Q: Near the end of a helix on this target sits a phenylalanine that a nanobody can cover with several of its loops. The target is a flagellar regulatory FleQ domain-containing protein from Gammaproteobacteria, possibly just one domain of it. Here are the two starting chains, each numbered straight along its sequence.
Target: MDNTDGMIMVVNRSGSAAENLKELIEFMDAPNVCTATPAKWQQEIGDNRLEAVFIGPDLSDKDVRSLVDDIGKLDPNIPIVMLTEEDQE
Starting nanobody: QVQLQESGGGLVQAGGSLRLSCAASGITLINAVLAWYRQTPGKQRERIAIIDSGGRTDYVDSVKGRFTISRDDAKNTMYLQMNSLIPEDTAVYYCNLLDRAPGVLTLFWGRGTQVTVSS

Modelled complex:
């Protein structure tokens, strides 16, 4: 059944890193994944049901804290997954 | 600490083959999604092959049929078999691991290995 029961959103600054993460997450058999910035993430929900939010990895601590707070106010049951990135020297 | 170490790169004539390896330490591959990326100067890294924990694979069209990604979880190592190489395959090749833990996804990158295909 393809009712688009949920949207998974990757919230990061714009750029290719967000698109790479979207593709990797979609490969993990996730439903439709979209990307957004901290400024626009709520409007990008539209009529969809927000199923989960992936945050990062290129956001400031302030933006992360604000997002976590705002997602919790929207629906405290929405899972939040932190995205982190480790490069080698 | 987690380390990904690529090996097997080098100089090869067009039409030749190389096998890249990515050995992981400090983390197990078993539940990870693994990928190979490549990058030429001035361009963004491009994901060329991906393999999930169940062995499902996908490739970009430019390498499909020529490259094969595989994993050996017992050896904690991923591979890229590269056949029928062309000069356009010249790039730095990066190992990438997406680790899943409760509430956190972490991307790990290797340092890269140079592949040079001469005409």
């Amino acid at each position: 059944m393809d009712n688009t029961d949920g949207m998974i959103m990757v919230v990061n600054r714009s750029g290719s890193a967000a698109e790479n993460l979207k593709e990797l997450i979609e490969f993990m058999d996730a439903p439709n994944v979209c990307t957004a910035t901290p400024a626009k993430w709520q409007q990008e929900i539209g009529d969809n049901r927000l199923e989960a939010v992936f945050i990062g990895p290129d956001l400031s601590d302030k933006d992360v804290r604000s997002l976590v707070d705002d997602i919790g106010k929207l629906d405290p049951n929405i899972p939040i997954v932190m995205l982190t990135e480790e490069d080698q020297e | 600490q987690v380390q990904l170490q690529e090996s097997g790169g080098g100089l090869v004539q067009a039409g030749g083959s190389l096998r890249l390896s990515c050995a992981a330490s400090g983390i197990t591959l078993i539940n990870a999604v693994l990928a190979w990326y490549r990058q030429t100067p001035g361009k963004q890294r491009e994901r060329i092959a991906i393999i999930d924990s169940g062995g499902r694979t996908d490739y970009v069209d430019s390498v499909k049929g020529r490259f094969t990604i595989s994993r050996d979880d017992a050896k904690n190592t991923m591979y890229l078999q590269m056949n029928s190489l062309i000069p356009e395959d010249t790039a730095v090749y990066y190992c990438n691991l997406l680790d899943r833990a409760p509430g956190v996804l972490t991307l790990f990158w290797g340092r890269g290995t140079q592949v040079t295909v001469s005409s």
How does the nanobody meet that phenylalanine, F27?

A: Structures and binding effects alike are computed by a model, not measured, so real binding is unknown. In the starting pose, the binder's V33 (CDR1) and I50, D52 and R56 (CDR2) all touch the target's F27. CDR3 runs beside a target strand: G103, L105 and L107 pair backbone to backbone with M82, T84 and E86, while L105 also covers M28, F54, V81 and L83. The framework's R47 forms a salt bridge with E23. This is the first running best.

Q: What do R56->K in CDR2 and A101->R and G103->L in CDR3 do together?

A: Computed binding goes down, and the running best stays. R56 lies on the target's F27 and its side chain hydrogen-bonds to that residue's backbone; G103 pairs with M82 through backbone alone; A101 has no lasting contact. The variant's pose is too uncertain to show what replaces these. Lysine keeps arginine's positive charge, so R56->K looks mild, but the contacts don't say which change hurts.

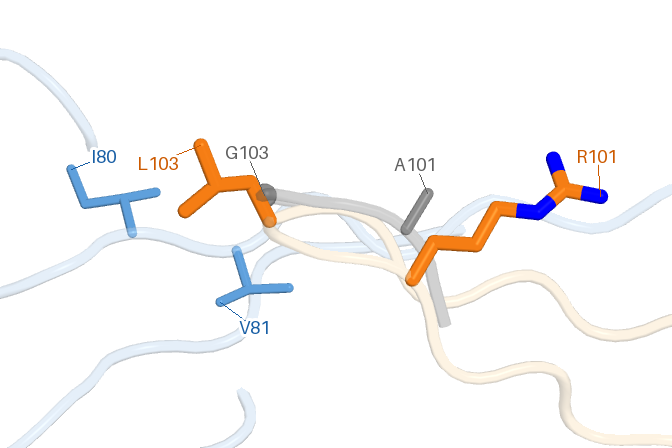
G103->L and A101->R near the target's I80 and V81, with the old side chains in gray, the new ones in orange and the target in blue. In every panel, a dashed line is a polar contact in that particular model; the text follows the consensus of the predictions, so the two can differ.

Q: And three changes in CDR2: I50->F, D52->Y and D58->G?

A: This variant is expected to reduce affinity, so none of the three is kept. I50 and D52 both rest on the target's F27, and D58 only grazes it. The new contacts can't be read reliably. One possible reason is that tyrosine gives up the negative charge of D52, although no charged partner for it appears in the starting pose.

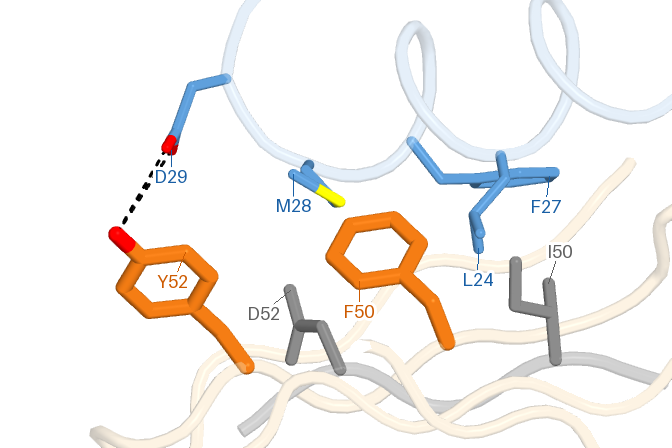
D52->Y and I50->F beside the target's L24, F27, M28 and D29.

Q: Suppose D52->Y is tried with two CDR3 changes, R100->K and G103->P.

A: Predicted affinity is lower than for the running best, which is unchanged. D52 touches F27, R100 lies against M28, and G103 holds M82 by paired backbone hydrogen bonds. How the replacements sit is unclear. Proline is stiff and lacks the backbone N–H of other residues, so it may disturb that pairing, but the three changes aren't separated.

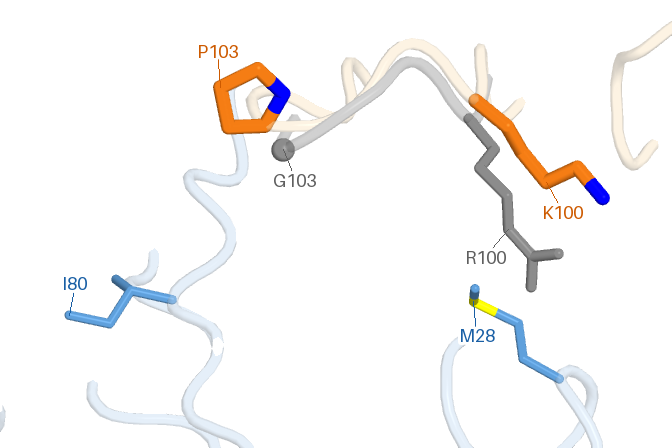
G103->P and R100->K near the target's M28 and I80.

Q: How about R56->W in CDR2 with R100->W and L107->K in CDR3?

A: The variant is expected to hurt, and the running best holds. R56 bonds to the backbone of F27 and R100 covers M28. L107 sits on the target's L21 and E85, with its backbone paired to T84 and E86. No dependable new pose emerges. Both tryptophans remove a positive charge, while lysine puts one where an oily side chain had met L21; any of these may contribute.

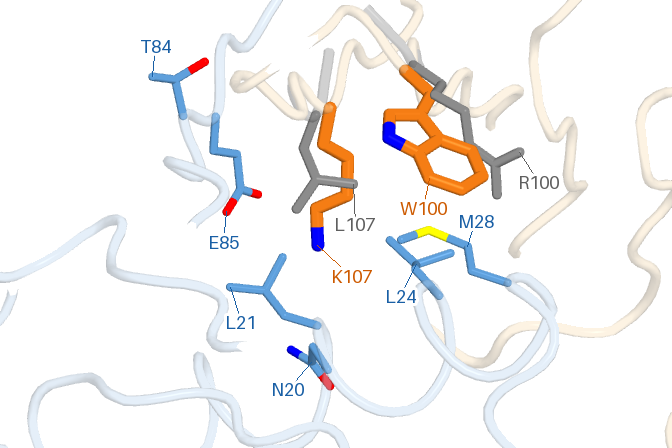
L107->K and R100->W among the target's N20, L21, L24, M28, T84 and E85.

Q: What if the new residues are all aromatic: I50->W and R56->W in CDR2, V104->F in CDR3?

A: Computed binding goes down here too, and nothing carries over. I50 and R56 share F27, while V104 lies against M82. The model can't place the new rings with confidence. So much added bulk may not fit in the space the smaller or more flexible side chains used, though that is only an inference.

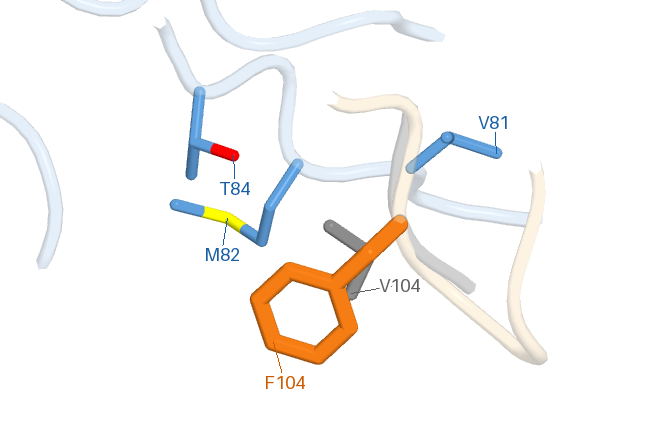
V104->F near the target's V81, M82 and T84.

Q: Now T57->S in CDR2, with G103->P and L107->M in CDR3?

A: Predicted affinity falls, so the running best remains. T57 makes only a light touch on F27, G103 pairs with the backbone of M82, and L107 covers L21 and E85. The variant's own contacts are unresolved. Serine and methionine are fairly gentle swaps, which makes the stiff proline a reasonable suspect, but no variant tests it alone.

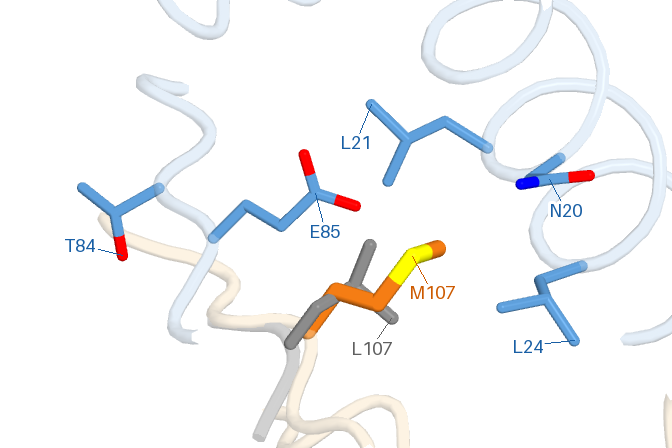
L107->M among the target's N20, L21, L24, T84 and E85.

Q: Next, I50->P in CDR2 with G103->T and F108->Y in CDR3?

A: The combination is expected to reduce affinity, and it is set aside. I50 rests on F27, G103 is backbone-paired with M82, and F108 lies against E86. Their replacements have no trustworthy placement. Proline is smaller and more rigid than isoleucine, so it may cover F27 less well; the effect of the other two can't be told apart from it.

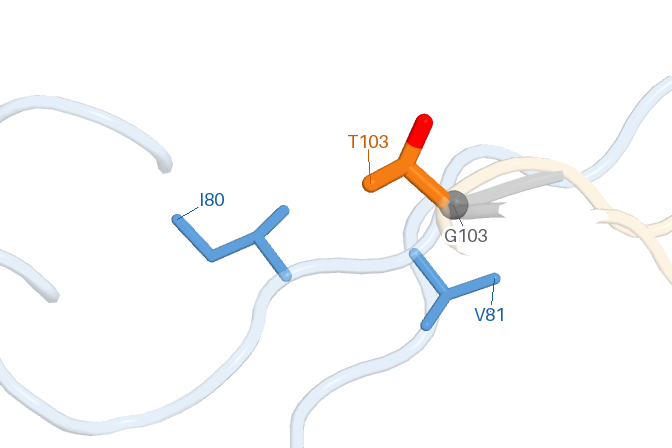
G103->T near the target's I80 and V81.

Q: What about R56->M in CDR2 with V104->I and T106->S in CDR3?

A: Computed binding drops, and the running best is kept. R56 hydrogen-bonds to the backbone of F27, V104 touches M82, and T106 both bonds to and lies on T84. The new arrangement is uncertain. Serine keeps the hydroxyl of threonine, whereas methionine has neither the charge nor the hydrogen-bonding groups of arginine, so the loss at 56 may matter more.

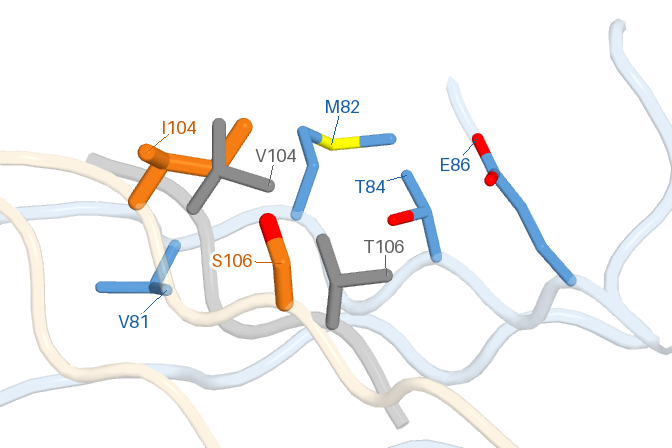
T106->S and V104->I near the target's V81, M82, T84 and E86.

Q: And V33->G in CDR1 with L98->V and F108->L in CDR3?

A: It is expected to hurt, so these changes go no further. V33 lies on the target's F27 and M28, L98 on M28, and F108 on E86. What the variant does instead isn't clear. Glycine has no side chain with which to cover F27 and M28, a likely weakness, though all three changes arrive together.

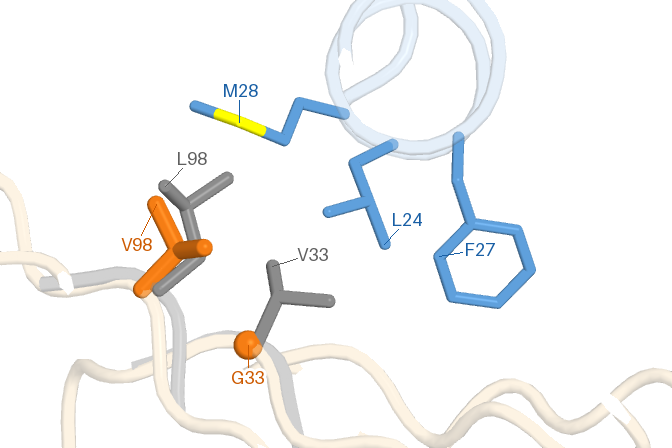
V33->G and L98->V beside the target's L24, F27 and M28, with the variant laid onto the earlier design's pose.

Q: Would R56->K, G103->L and V104->I fare differently as a set?

A: Predicted affinity is lower, and the running best stands. The starting residues give a bond to the F27 backbone (R56), a backbone pairing with M82 (G103) and a touch on M82's side (V104). The model is unsure of the new pose. Lysine keeps the charge and isoleucine stays oily, so the contacts don't explain the loss.

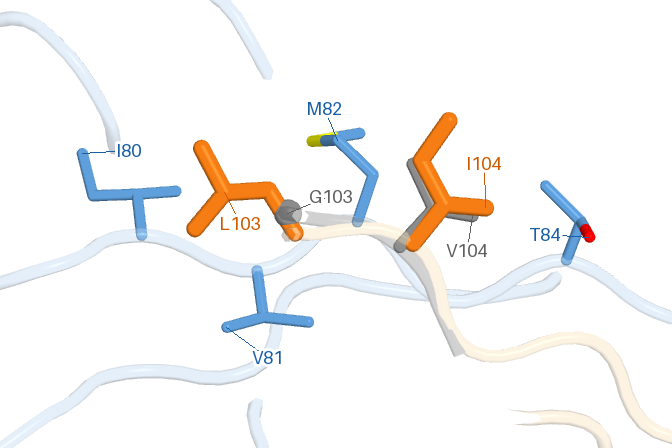
G103->L and V104->I near the target's I80, V81, M82 and T84.

Q: Then A32->N in CDR1, with G103->L and T106->D in CDR3?

A: Computed binding goes down, and nothing is retained. A32 has no lasting contact, G103 pairs with M82, and T106 bonds to T84. The replacements can't be placed reliably. Aspartate brings a negative charge close to the target's E85 and E86, where repulsion is plausible, but the other two changes can't be ruled out.

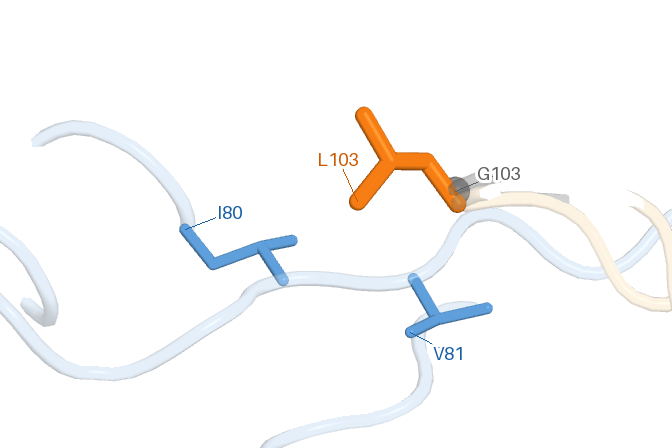
G103->L near the target's I80 and V81.

Q: What happens with V33->I in CDR1, T57->I in CDR2 and L98->V in CDR3?

A: Predicted affinity is far higher, and this variant becomes the running best. I33 still lies on F27 and M28, V98 moves from M28 to L24, and I57 loses even T57's light touch on F27. Elsewhere, D58 now covers F27 and the backbone of R45 bonds to N20, while L4's bond to Q88, R47's salt bridge with E23 and V104's contact with M82 disappear. Isoleucine's extra bulk may suit the oily patch, but the gain belongs to the set.

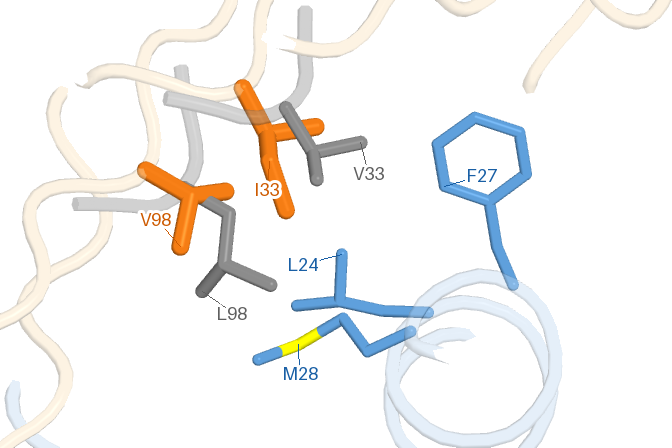
V33->I and L98->V beside the target's L24, F27 and M28.

Q: On that running best, with I33, I57 and V98 in place, what do I50->R, R56->K and G103->L do?

A: Computed binding goes up again, plainly though less dramatically, and all three are carried forward. I50 touches only F27; R50 reaches L24 as well. K56 keeps the bond to the F27 backbone and a salt bridge with D29, and L103 keeps the pairing with M82. R47 regains its salt bridge with E23, while R100 leaves M28 and L107 leaves L21 and L24. Arginine's length may help at 50, but credit is shared.

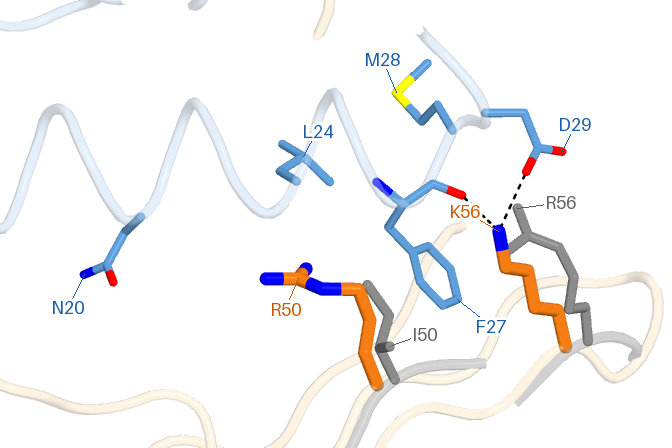
R56->K and I50->R among the target's N20, L24, F27, M28 and D29.

Q: From this new running best, what about I33->M in CDR1, D52->Y in CDR2 and L103->M in CDR3?

A: The variant is expected to reduce affinity severely, so the running best stays. I33 covers L24, F27 and M28, D52 touches F27, and L103 pairs with the backbone of M82. No firm pose shows what follows. Methionine is as oily as the residues it replaces but more flexible, so the loss of isoleucine's compact, branched shape may count, alongside the lost charge at 52.

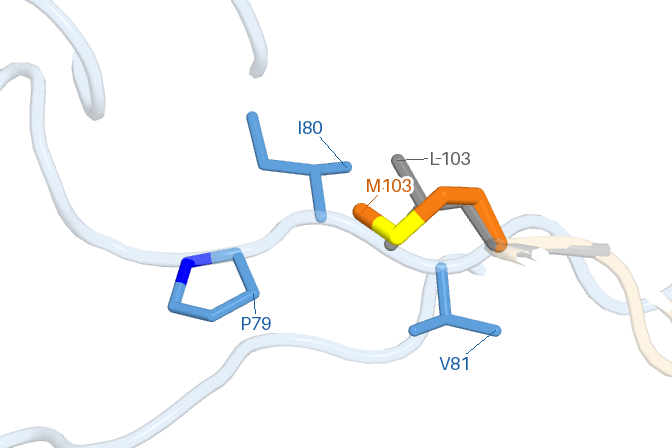
L103->M near the target's P79, I80 and V81.

Q: And R50->I in CDR2 with V104->T and L107->R in CDR3?

A: Predicted affinity is lower, and none of it is kept, though here the pose is clear. I50 holds F27 but lets go of L24. T104 keeps the same faint touches as V104 on V81, M82 and T84. R107 gains a salt bridge with E85 and contact with L21 and L24, and keeps its backbone pairing. R47 swaps its salt bridge with E23 for a bond to that residue's backbone. The losses at 50 and 47 may outweigh the gains, but the contacts alone don't settle it.

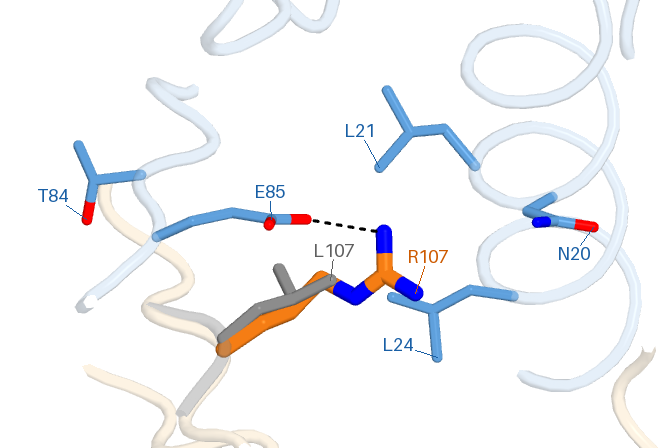
L107->R among the target's N20, L21, L24, T84 and E85.

Q: What about three polar changes in CDR3: L103->D, L105->S and L107->S?

A: Computed binding falls a long way, and the running best is untouched. L105 covers M28, F54 and L83, L107 lies on E85, and all three leucines pair with the target strand through their backbones. The variant has no reliable pose. Serine is too small and polar to replace leucine well against the oily M28, F54 and L83, a likely part of the loss.

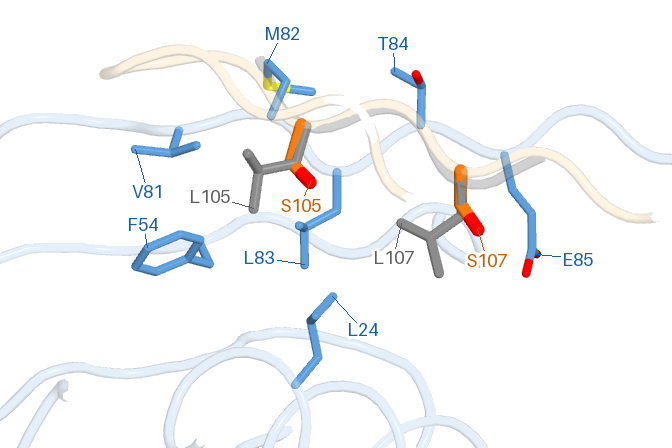
L105->S and L107->S among the target's L24, F54, V81, M82, L83, T84 and E85, with the variant laid onto the earlier design's pose.

Q: And the subtler set of I33->L in CDR1 with I51->V and D52->N in CDR2?

A: It is expected to hurt badly, so the running best remains. I33 spans L24, F27 and M28, D52 rests on F27, and I51 barely reaches it. The new contacts are unresolved. Asparagine matches aspartate in size but loses its charge, and leucine branches differently from isoleucine. Neither fact explains so large a drop.

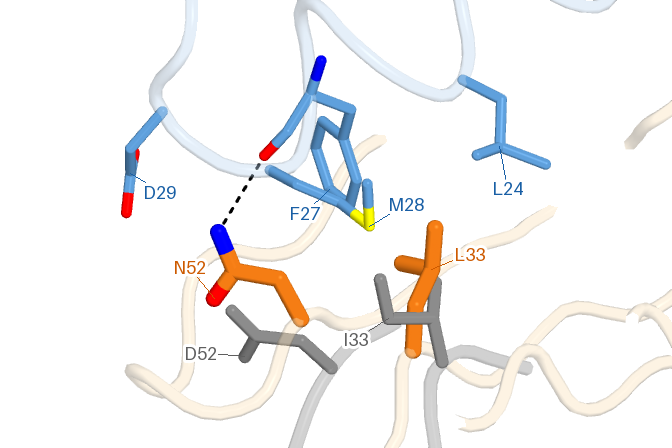
I33->L and D52->N beside the target's L24, F27, M28 and D29.

Q: Which design is the overall best?

A: It is the one carrying V33->I, I50->R, R56->K, T57->I, L98->V and G103->L, with predicted affinity far above the start.
Best design: QVQLQESGGGLVQAGGSLRLSCAASGITLINAILAWYRQTPGKQRERIARIDSGGKIDYVDSVKGRFTISRDDAKNTMYLQMNSLIPEDTAVYYCNLVDRAPLVLTLFWGRGTQVTVSS

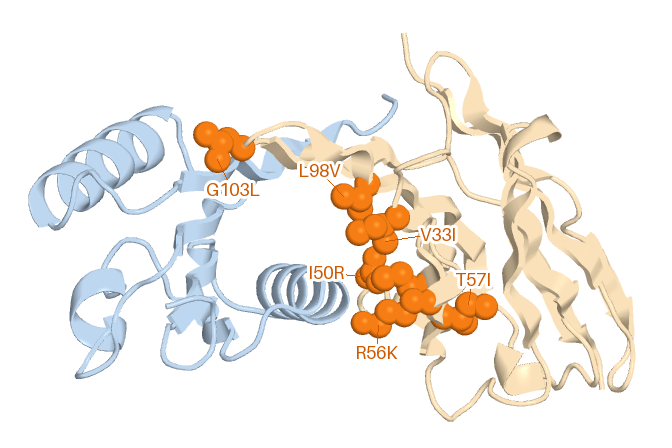
The whole computed complex, with the target in pale blue, the binder in pale orange and the side chains that differ from the start as orange spheres.

Q: So what does this target want from a binder?

A: The predictions favor an oily, branched side chain at 33 to cover the target's L24, F27 and M28: isoleucine is in the best design, while variants with glycine, methionine or leucine there all lose. At 50, a long arginine touching L24 and F27 does best; phenylalanine, tryptophan, proline and a return to isoleucine all sit in losing sets. Position 56 seems to want a positive charge near D29 and the F27 backbone. Lysine serves in the best design, though it also appears in two losing sets, and tryptophan and methionine only in losing ones. Aspartate at 52 is best left alone, since neither tyrosine nor asparagine succeeds.

In CDR3, the backbone pairing with M82, T84 and E86 looks central. Leucine at 103 is compatible with it, despite losing in three earlier sets; proline, threonine, methionine and aspartate there are never in a winner. Leucine at 105 suits the oily M28, F54 and L83. Leucine at 107 outlasts lysine, methionine, arginine and serine, so a new salt bridge with E85 is no guarantee of a gain. Threonine at 106 keeps its bond to T84, and an acid there risks repulsion from E85 and E86.

What to avoid, then, is small polar residues against the oily patch, added negative charge beside the acidic strand end, and crowds of new aromatics. Because every variant changes three positions at once, each of these lessons is a lead, not a proven single effect.